# Stepwise substitutions in a minibinder against a mycobacterial nuclear transport factor 2 family protein

The target is a nuclear transport factor 2 family protein from an unclassified Mycobacterium.

Target sequence: MFPTSCPTGGWAAAGLFLNAFTRRDFTALSTCFDPEVRFRALVPPGFVTIVGAADTARQFEQWFGGADVFDVVDASIGQLGDRLYLRWRVRMQAPGSPEAGRVVEQHAFATGGERIHALDLLCSGFHTECPTPERMETRS

Starting binder: NDLEEIQREFLKEFFKNISRKYESNPDGIRIRVIYFPKFKRLRFYFQYGDFRFEFDMYLDADFQ

Backbone model:
């Protein structure tokens, strides 16, 4: 239930989301969502669909909650048409595995107002930091 | 091969609504995806007006 007269309502929810995400406060993260939020994610092994604020926040907890190192090295909020666009780049390490450092980049497209009611996300996968060879840019 | 095609089908479904919305609204989001099989990588090209960015998905990355 979102009024159409104020575009800043959706920006508030996105800001609250990034603040909670950066702190790994998954309880606060859950409150950013409408209770019936539709979450869809495209990740390397396939497609994930979740409905509900608690289960959506739990997915982020499963991805990030157990890391020993969690460093949001880049994040932003923008607007793409009638969607809010959130992105973040995270450097992280699994517990007890300092040599298992990984980077993940996620791009999220949100609709909503005071709360997010739909969130579509693209995930790079949890990968080692390697520059992309320039040869890939010439393939078409 | 079959996995790569299945992932491509998921990409089409996932972005189908976005692409269709872009086509109904010329200022909408345009998405193009290129697959690089040698590197097991998908590269997404996003465009919205003058805003553009690229994003790589690493198909061989560790993931839950």
């Amino acid at each position: 239930m979102f009024p159409t007269s104020c575009p800043t309502g959706g920006w508030a929810a996105a800001g609250l989301f990034l603040n909670a995400f950066t702190r790994r406060d998954f309880t606060a993260l859950s409150t950013c969502f409408d209770p019936e939020v539709r979450f869809r994610a495209l990740v390397p092994p396939g497609f994930v669909t979740i409905v509900g604020a608690a289960d959506t926040a739990r997915q982020f907890e499963q991805w990030f909650g157990g890391a020993d190192v969690f460093d949001v090295v880049d994040a932003s909020i923008g607007q793409l048409g009638d969607r809010l666009y959130l992105r973040w780049r995270v450097r992280m390490q699994a517990p007890g595995s300092p040599e298992a450092g990984r980077v993940v980049e996620q791009h999220a497209f949100a609709t909503g107002g005071e709360r997010i009611h739909a969130l579509d996300l693209l995930c790079s996968g949890f990968h080692t930091e390697c520059p992309t060879p320039e040869r890939m840019e010439t393939r078409s | 091969n079959d996995l790569e095609e299945i992932q491509r089908e998921f990409l089409k479904e996932f972005f189908k609504n976005i692409s269709r919305k872009y086509e109904s609204n010329p200022d909408g989001i345009r998405i193009r995806v290129i697959y690089f099989p040698k590197f097991k990588r998908l590269r997404f090209y996003f465009q919205y007006g003058d805003f553009r960015f690229e994003f790589d998905m690493y198909l061989d990355a560790d993931f839950q």

All structures and effects described here come from computational prediction of the complex, not from measurement.

## Step 1: Phe10 to Asn, Ile18 to Leu, Phe53 to Ile

In the starting binder, the first parent, helix residue Phe10 rests on target Leu42, Gly46 and Phe47, Ile18 grazes target Arg83, and strand residue Phe53 meets target Tyr85 and His107. In predicted binding, the three substitutions make the binder far superior to the parent, and they are carried forward.

Leu18 packs against target Arg83, Phe109 and Asp120 and forms a backbone hydrogen bond to Arg83, while Asn10 and Ile53 keep most of the earlier contacts. The closer fit of Leu18 may explain the gain, although no variant isolates it.

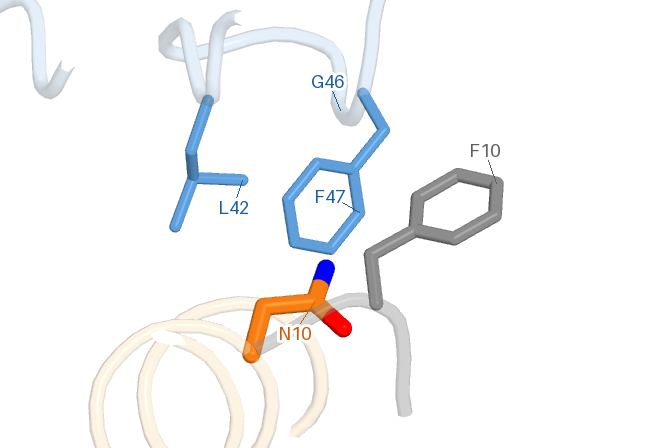
Phe10 to Asn beside target Leu42, Gly46 and Phe47, with the old side chain gray, the new one orange and target residues blue. Throughout, dashed lines are the polar contacts of just the one model drawn; a bond that most other predictions lack is treated as absent in the text.

## Step 2: Phe14 to Lys, Ala61 to His

Helix residue Phe14 sits among target Leu42, Phe47, Phe109 and Asp120 through Leu122; loop residue Ala61 touches target Gly125 and His127. Predicted affinity decreases sharply relative to the parent, which is retained.

The binder shifts, His61 meets target Phe126, and Lys14 finds no lasting partner. A charged amine probably cannot replace an aromatic ring in this largely nonpolar patch.

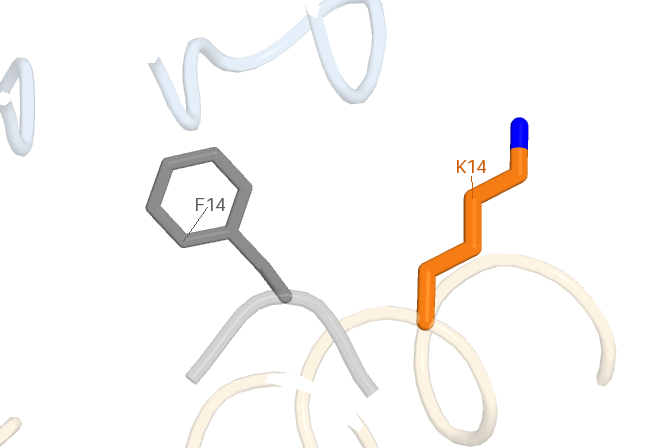
Phe14 to Lys, with the parent superimposed on the new pose.

## Step 3: Gln7 to Met, Phe46 to Trp

Binder Gln7, in the helix, hydrogen-bonds to the backbone of target Val43 and Pro44; Phe46, in the second strand, contacts target Leu80. With these substitutions, modelled binding comes out weaker than for the parent.

Met7 lies against target Leu42 and Pro44, and Trp46 adds target Phe109. The extra packing may not repay the lost hydrogen bonds, which a methionine side chain cannot donate.

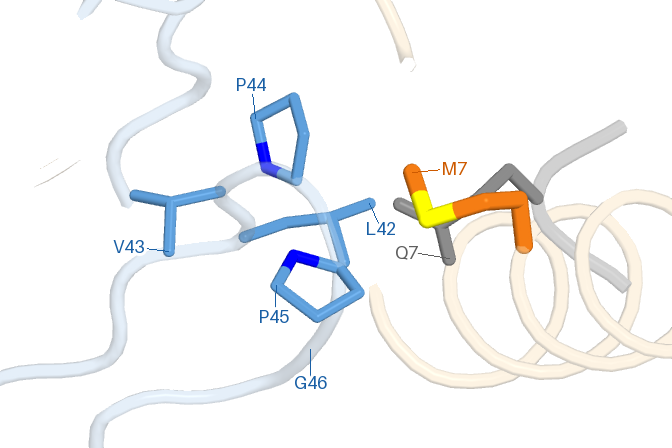
Gln7 to Met beside target Leu42 through Gly46.

## Step 4: Asn17 to Glu, Phe63 to Met

Helix residue Asn17 makes a backbone hydrogen bond to target Arg83, and loop residue Phe63 lies among target Val43, Pro44, Pro45, Trp63 and Phe126. The variant's predicted affinity increases, and it becomes the parent.

The pose shifts and Glu17 preserves the bond. Met63 keeps the ring's partners and adds target Cys123, suggesting that a flexible chain fits this pocket well. Glu17 could also contribute by complementing the arginine's charge.

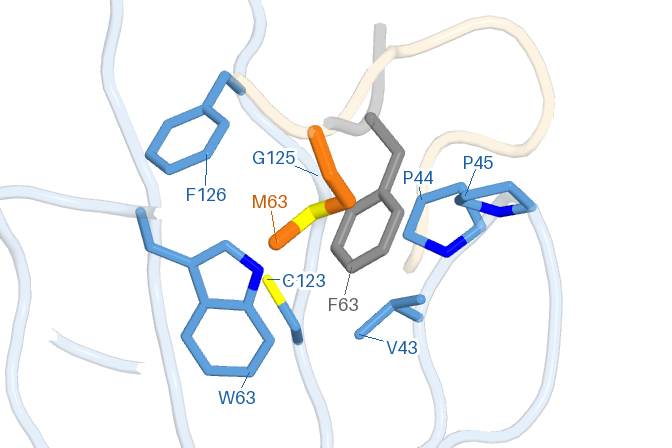
Phe63 to Met among target Val43, Pro44, Pro45, Trp63, Cys123 and Phe126.

## Step 5: Phe14 to Val, Asn25 to Ala, Gln64 to Asn

Binder Phe14 now spans target Arg40 through Leu42, Phe47 and Asp120 through Leu122, whereas loop residues Asn25 and Gln64 only skim the surface. The substitutions leave a weaker predicted binder and are discarded.

In a shifted pose, Val14 reaches only target Leu42 and Phe47, and both loop positions remain peripheral. Valine is nonpolar but appears too short to fill the site.

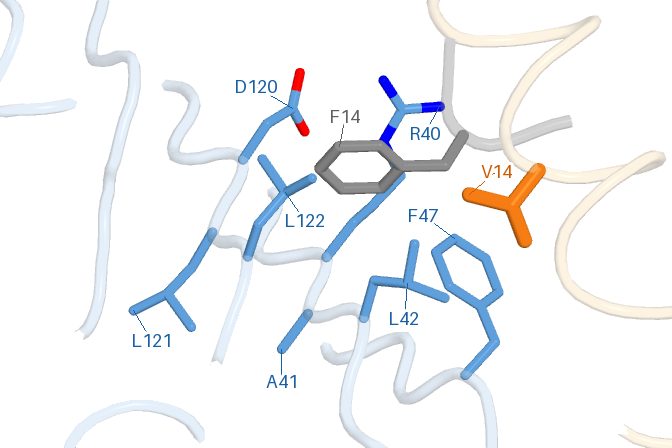
Phe14 to Val with target Arg40, Leu42, Phe47 and Asp120 through Leu122.

## Step 6: Leu18 to Met, Asp56 to Val, Met57 to Phe

Binder Leu18 contacts target Arg83 and Phe109. In the third strand, Asp56 brushes target Ser124 and Met57 covers target Leu42 through Pro44. In the variant, predicted recognition of the target is poorer.

Met18 adds target Asp120, Phe57 adds target Cys123 and Ser124, and Val56 stays marginal. The helix, however, loses contacts with target Arg40, so the new side chains may gain local packing at the expense of the overall fit.

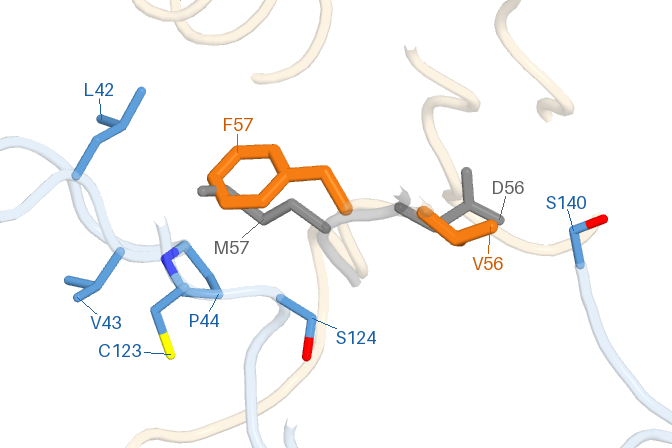
Met57 to Phe and Asp56 to Val near target Leu42 through Pro44, Cys123 and Ser124.

## Step 7: Arg20 to Tyr, Phe46 to Ile, Met63 to Val

Helix residue Arg20 grazes target Arg83, Phe46 meets target Phe109 and Leu122, and Met63 fills the pocket beside target Trp63. The substitutions are expected to make binding inferior to the parent's.

Tyr20 has no persistent contact, Ile46 keeps only target Phe109, and Val63 only target Val43 and Pro45. The smaller, branched side chains probably leave nonpolar surface uncovered.

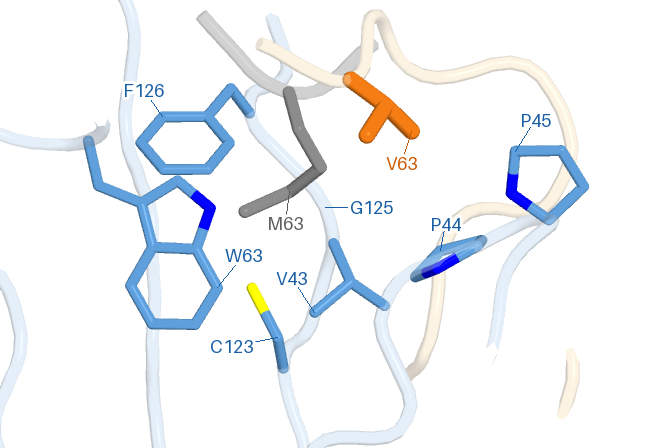
Met63 to Val with target Val43, Pro45, Trp63, Cys123 and Phe126.

## Step 8: Phe51 to Val, Phe55 to Tyr

In the binder's third strand, Phe51 touches target Leu80, and Phe55 lies across target Glu105, His107 and Leu122 through Ser124. Computed affinity decreases relative to the parent.

Val51 still reaches target Leu80, but Tyr55 retains only target His107 and Leu122. The site may lack room for the hydroxyl, though the smaller residue at position 51 could also matter.

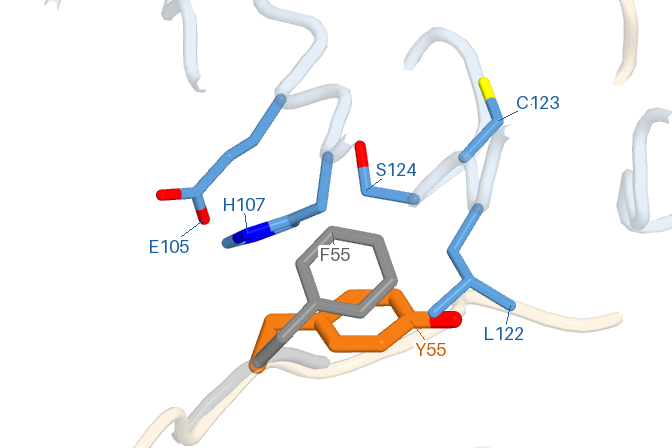
Phe55 to Tyr beside target Glu105, His107 and Leu122 through Ser124.

## Step 9: Ile29 to Val, Arg41 to Glu

Ile29, in the binder's first strand, contacts target Leu80 and Phe109; Arg41, in the second, forms a salt bridge with target Glu134. With both replaced, predicted binding comes out weaker than for the parent.

Val29 loses its hold on the target, while Glu41 pairs with target Arg135. Since one salt bridge replaces another, lost packing is a plausible cause, as is the loss of backbone hydrogen bonds to target Arg83.

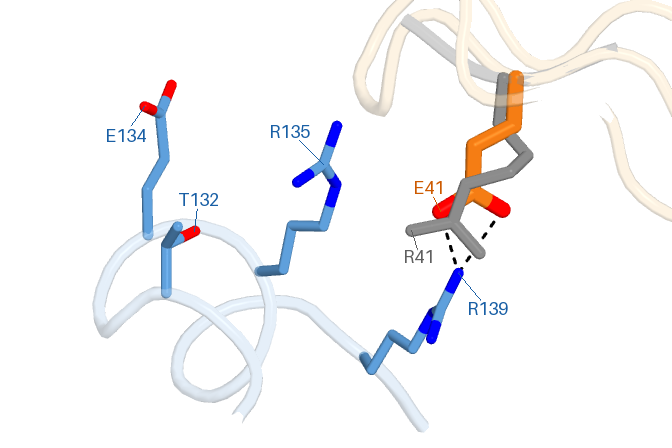
Arg41 to Glu near target Thr132, Glu134, Arg135 and Arg139.

## Step 10: Phe55 to Trp, Tyr58 to Asp

Binder Phe55 occupies its site by target His107, while Tyr58 pairs backbone to backbone with target Ser124 and rests against it and His127. The variant's modelled affinity decreases.

Asp58 keeps the pairing and hydrogen-bonds to target His127. Trp55, like tyrosine before it, contacts only target His107 and Leu122, consistent with a site sized for phenylalanine.

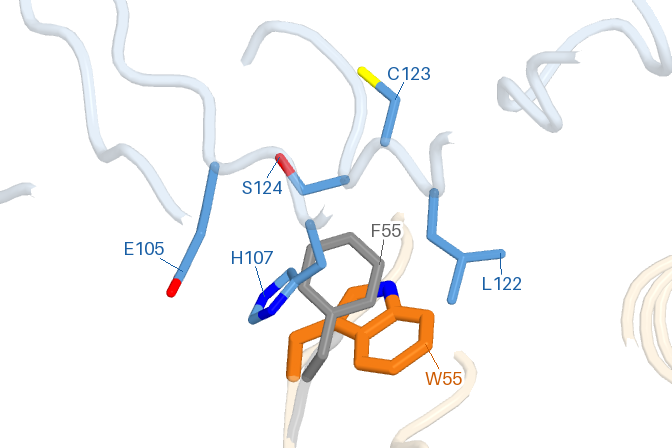
Phe55 to Trp beside target Glu105, His107 and Leu122 through Ser124.

## Step 11: Phe14 to Val, Arg41 to Val

Binder Phe14 links the target segments around Leu42 and Leu122, and Arg41 pairs with target Glu134. The two valines leave a binder predicted to be weaker.

The pose moves, Val14 touches only target Phe47 and Leu122, and Val41 has no stable partner. An underfilled site at position 14 is again a likely cause, possibly compounded by the missing salt bridge.

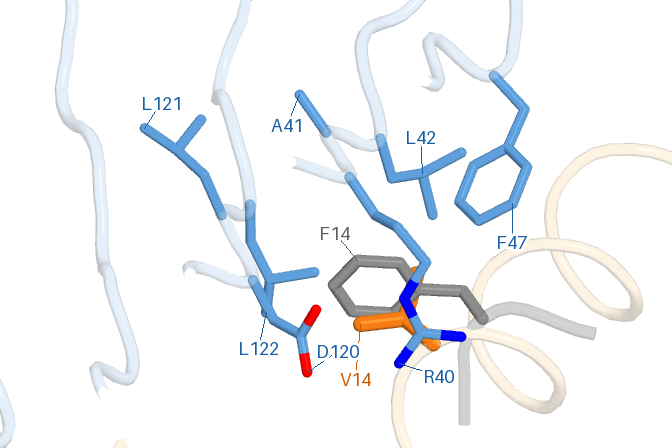
Phe14 to Val with target Arg40, Leu42, Phe47 and Leu122.

## Step 12: Glu17 to Asp, Arg41 to Lys

Both substitutions conserve charge. Binder Glu17 has a backbone hydrogen bond to target Arg83, and Arg41 its salt bridge to target Glu134. In the variant, computed recognition of the target is poorer.

Asp17 only brushes target Arg40 and Arg83, and Lys41 does not sustain the bridge. Side-chain length and geometry apparently matter beyond charge at one or both positions.

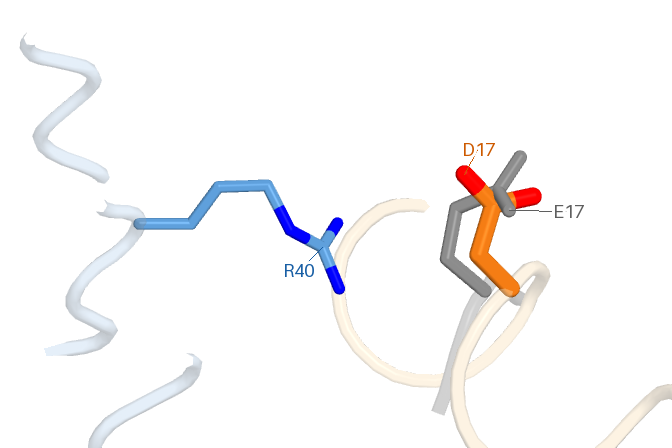
Glu17 to Asp near target Arg40.

## Step 13: Phe14 to Val, Arg41 to Val, Tyr48 to Phe

The substitutions of step 11 recur with one at binder Tyr48, a second-strand residue that touches target Leu80 and Gly81 and hydrogen-bonds to the Gly81 backbone. In predicted binding, the combination is far inferior to the parent.

Val14 packs only against target Phe47 and Asp120, Val41 is disengaged, and Phe48 keeps just target Leu80. Comparison with step 11 suggests that losing the tyrosine hydroxyl is costly when other anchors are already compromised.

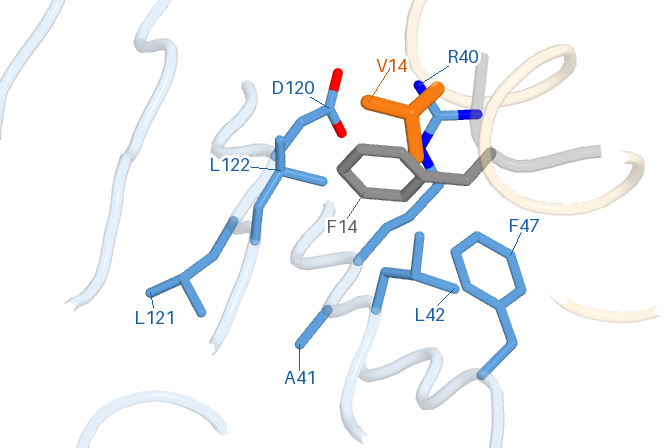
Phe14 to Val with target Arg40, Phe47, Asp120 and Leu122.

## Step 14: Phe39 to Glu, Tyr48 to Phe

Binder loop residue Phe39 touches target Glu134, and Tyr48 engages target Leu80 and Gly81. Predicted affinity roughly matches that of the parent, which is retained.

Glu39 makes no lasting contact, and Phe48 trades target Gly81 for Phe109. With binder Phe14 and Arg41 present, the hydroxyl seems dispensable, perhaps because the new packing compensates.

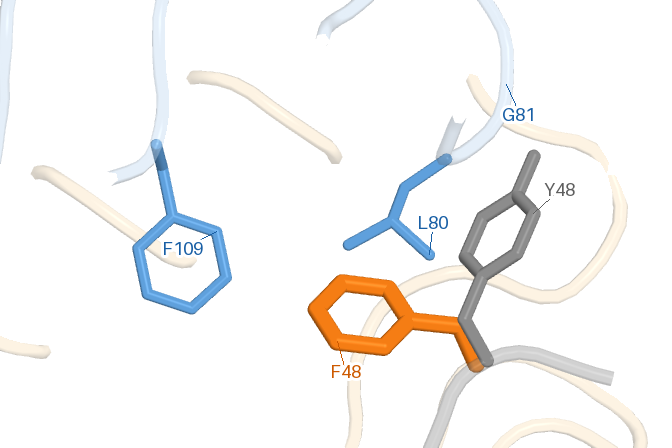
Tyr48 to Phe beside target Leu80, Gly81 and Phe109.

## Step 15: Tyr22 to Glu, Phe44 to Val

Binder loop residue Tyr22 grazes target Arg83, and second-strand Phe44 contacts target Leu122. With these substitutions, modelled binding comes out stronger, and the variant becomes the parent.

Neither new residue holds a target contact, so local interactions do not explain the gain. The helix may settle differently: Gln7 gains hydrogen bonds to the backbone of target Val43 and Pro44, and Asn10 meets target Leu42, while contacts with target Arg40 are lost.

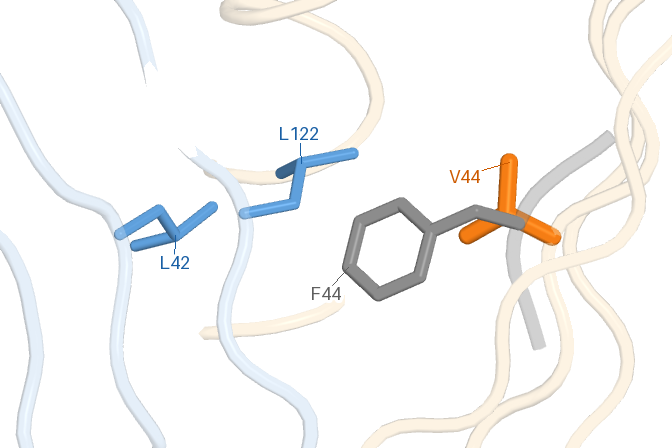
Phe44 to Val near target Leu42 and Leu122.

## Step 16: Asp56 to Asn, Tyr58 to Asn, Gln64 to Ala

Binder Tyr58 lies against target Ser124 and His127, whereas Asp56 and Gln64 make only glancing contacts. The variant's predicted affinity decreases.

Asn58 preserves the backbone pairing with target Ser124 but loses the packing; Asn56 and Ala64 remain marginal. Together with step 10, this suggests that the ring contributes beyond the backbone bond.

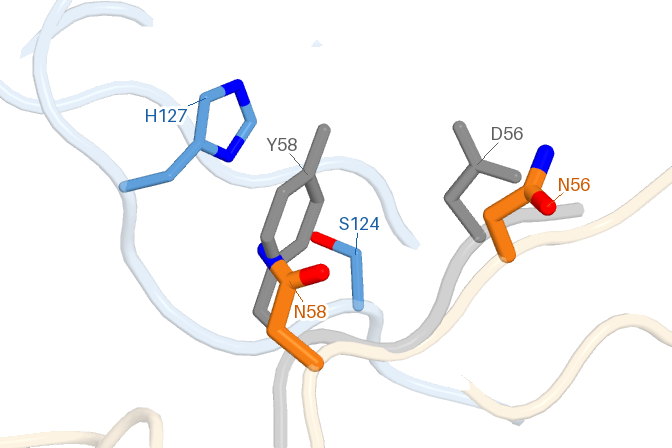
Tyr58 to Asn and Asp56 to Asn beside target Ser124 and His127.

## Step 17: Leu3 to His, Gln64 to Asn

Near the binder's two ends, Leu3 skims target Pro44 and Gln64 skims target Trp63 and Arg102. The substitutions leave an about equally good predicted binder and are not adopted.

His3 hydrogen-bonds to the backbone of target Pro44 and touches Pro45, while Asn64 stays peripheral. Contacts at the rim may add little because water competes for them.

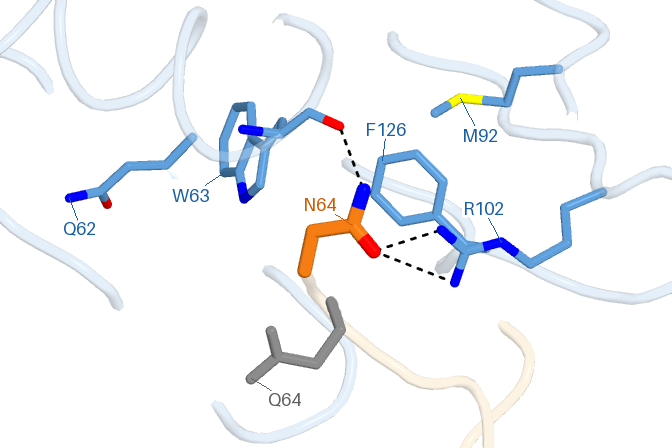
Gln64 to Asn near target Gln62, Trp63, Arg102 and Phe126.

## The design combining steps 1, 4 and 15

The best design carries Phe10 to Asn, Asn17 to Glu, Ile18 to Leu, Tyr22 to Glu, Phe44 to Val, Phe53 to Ile and Phe63 to Met. Its interface is modelled with confidence, and its predicted binding is far better than the starting binder's.

Final sequence: NDLEEIQRENLKEFFKELSRKEESNPDGIRIRVIYFPKFKRLRVYFQYGDFRIEFDMYLDADMQ

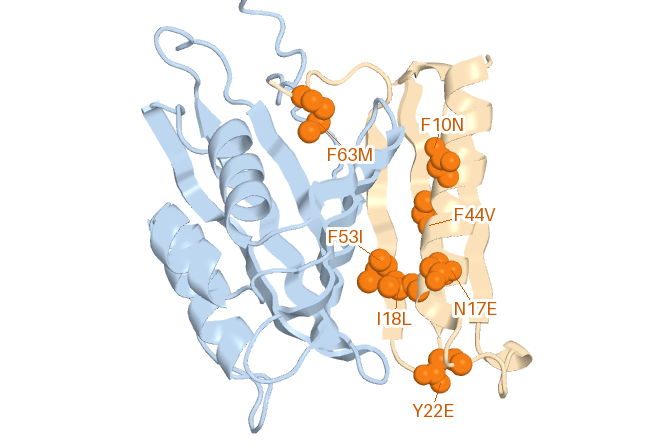
The final complex, with the target pale blue, the binder pale orange and side chains that differ from the start as orange spheres.

The predictions favor a broad nonpolar interface supported by hydrogen bonds to backbone atoms, although preferences at single positions are inferred from grouped substitutions. On the binder's helix, they favor a large aromatic, Phe14, between target Leu42 and Leu122, aliphatic Leu18 against target Arg83 and Phe109, and a hydrogen-bond donor, Gln7, at the backbone of target Val43 and Pro44.

On the binder's sheet, they favor aromatics at positions 46, 48 and 51 around target Leu80, Ile53 on target Tyr85, Phe55 between target His107 and Ser124, Met57 over target Leu42 through Pro44, and Tyr58 along target Ser124 and His127. In the terminal loop, acidic Asp62 pairs with target Arg102, and long, flexible Met63 fills the pocket beside target Trp63.

The predictions disfavor variants with lysine or valine at binder position 14, larger rings at 55 or 57, small polar residues at 58, valine at 63 or methionine at 7. Conserving charge or adding contacts does not by itself preserve predicted binding, so the favored designs keep the size and shape of these anchors.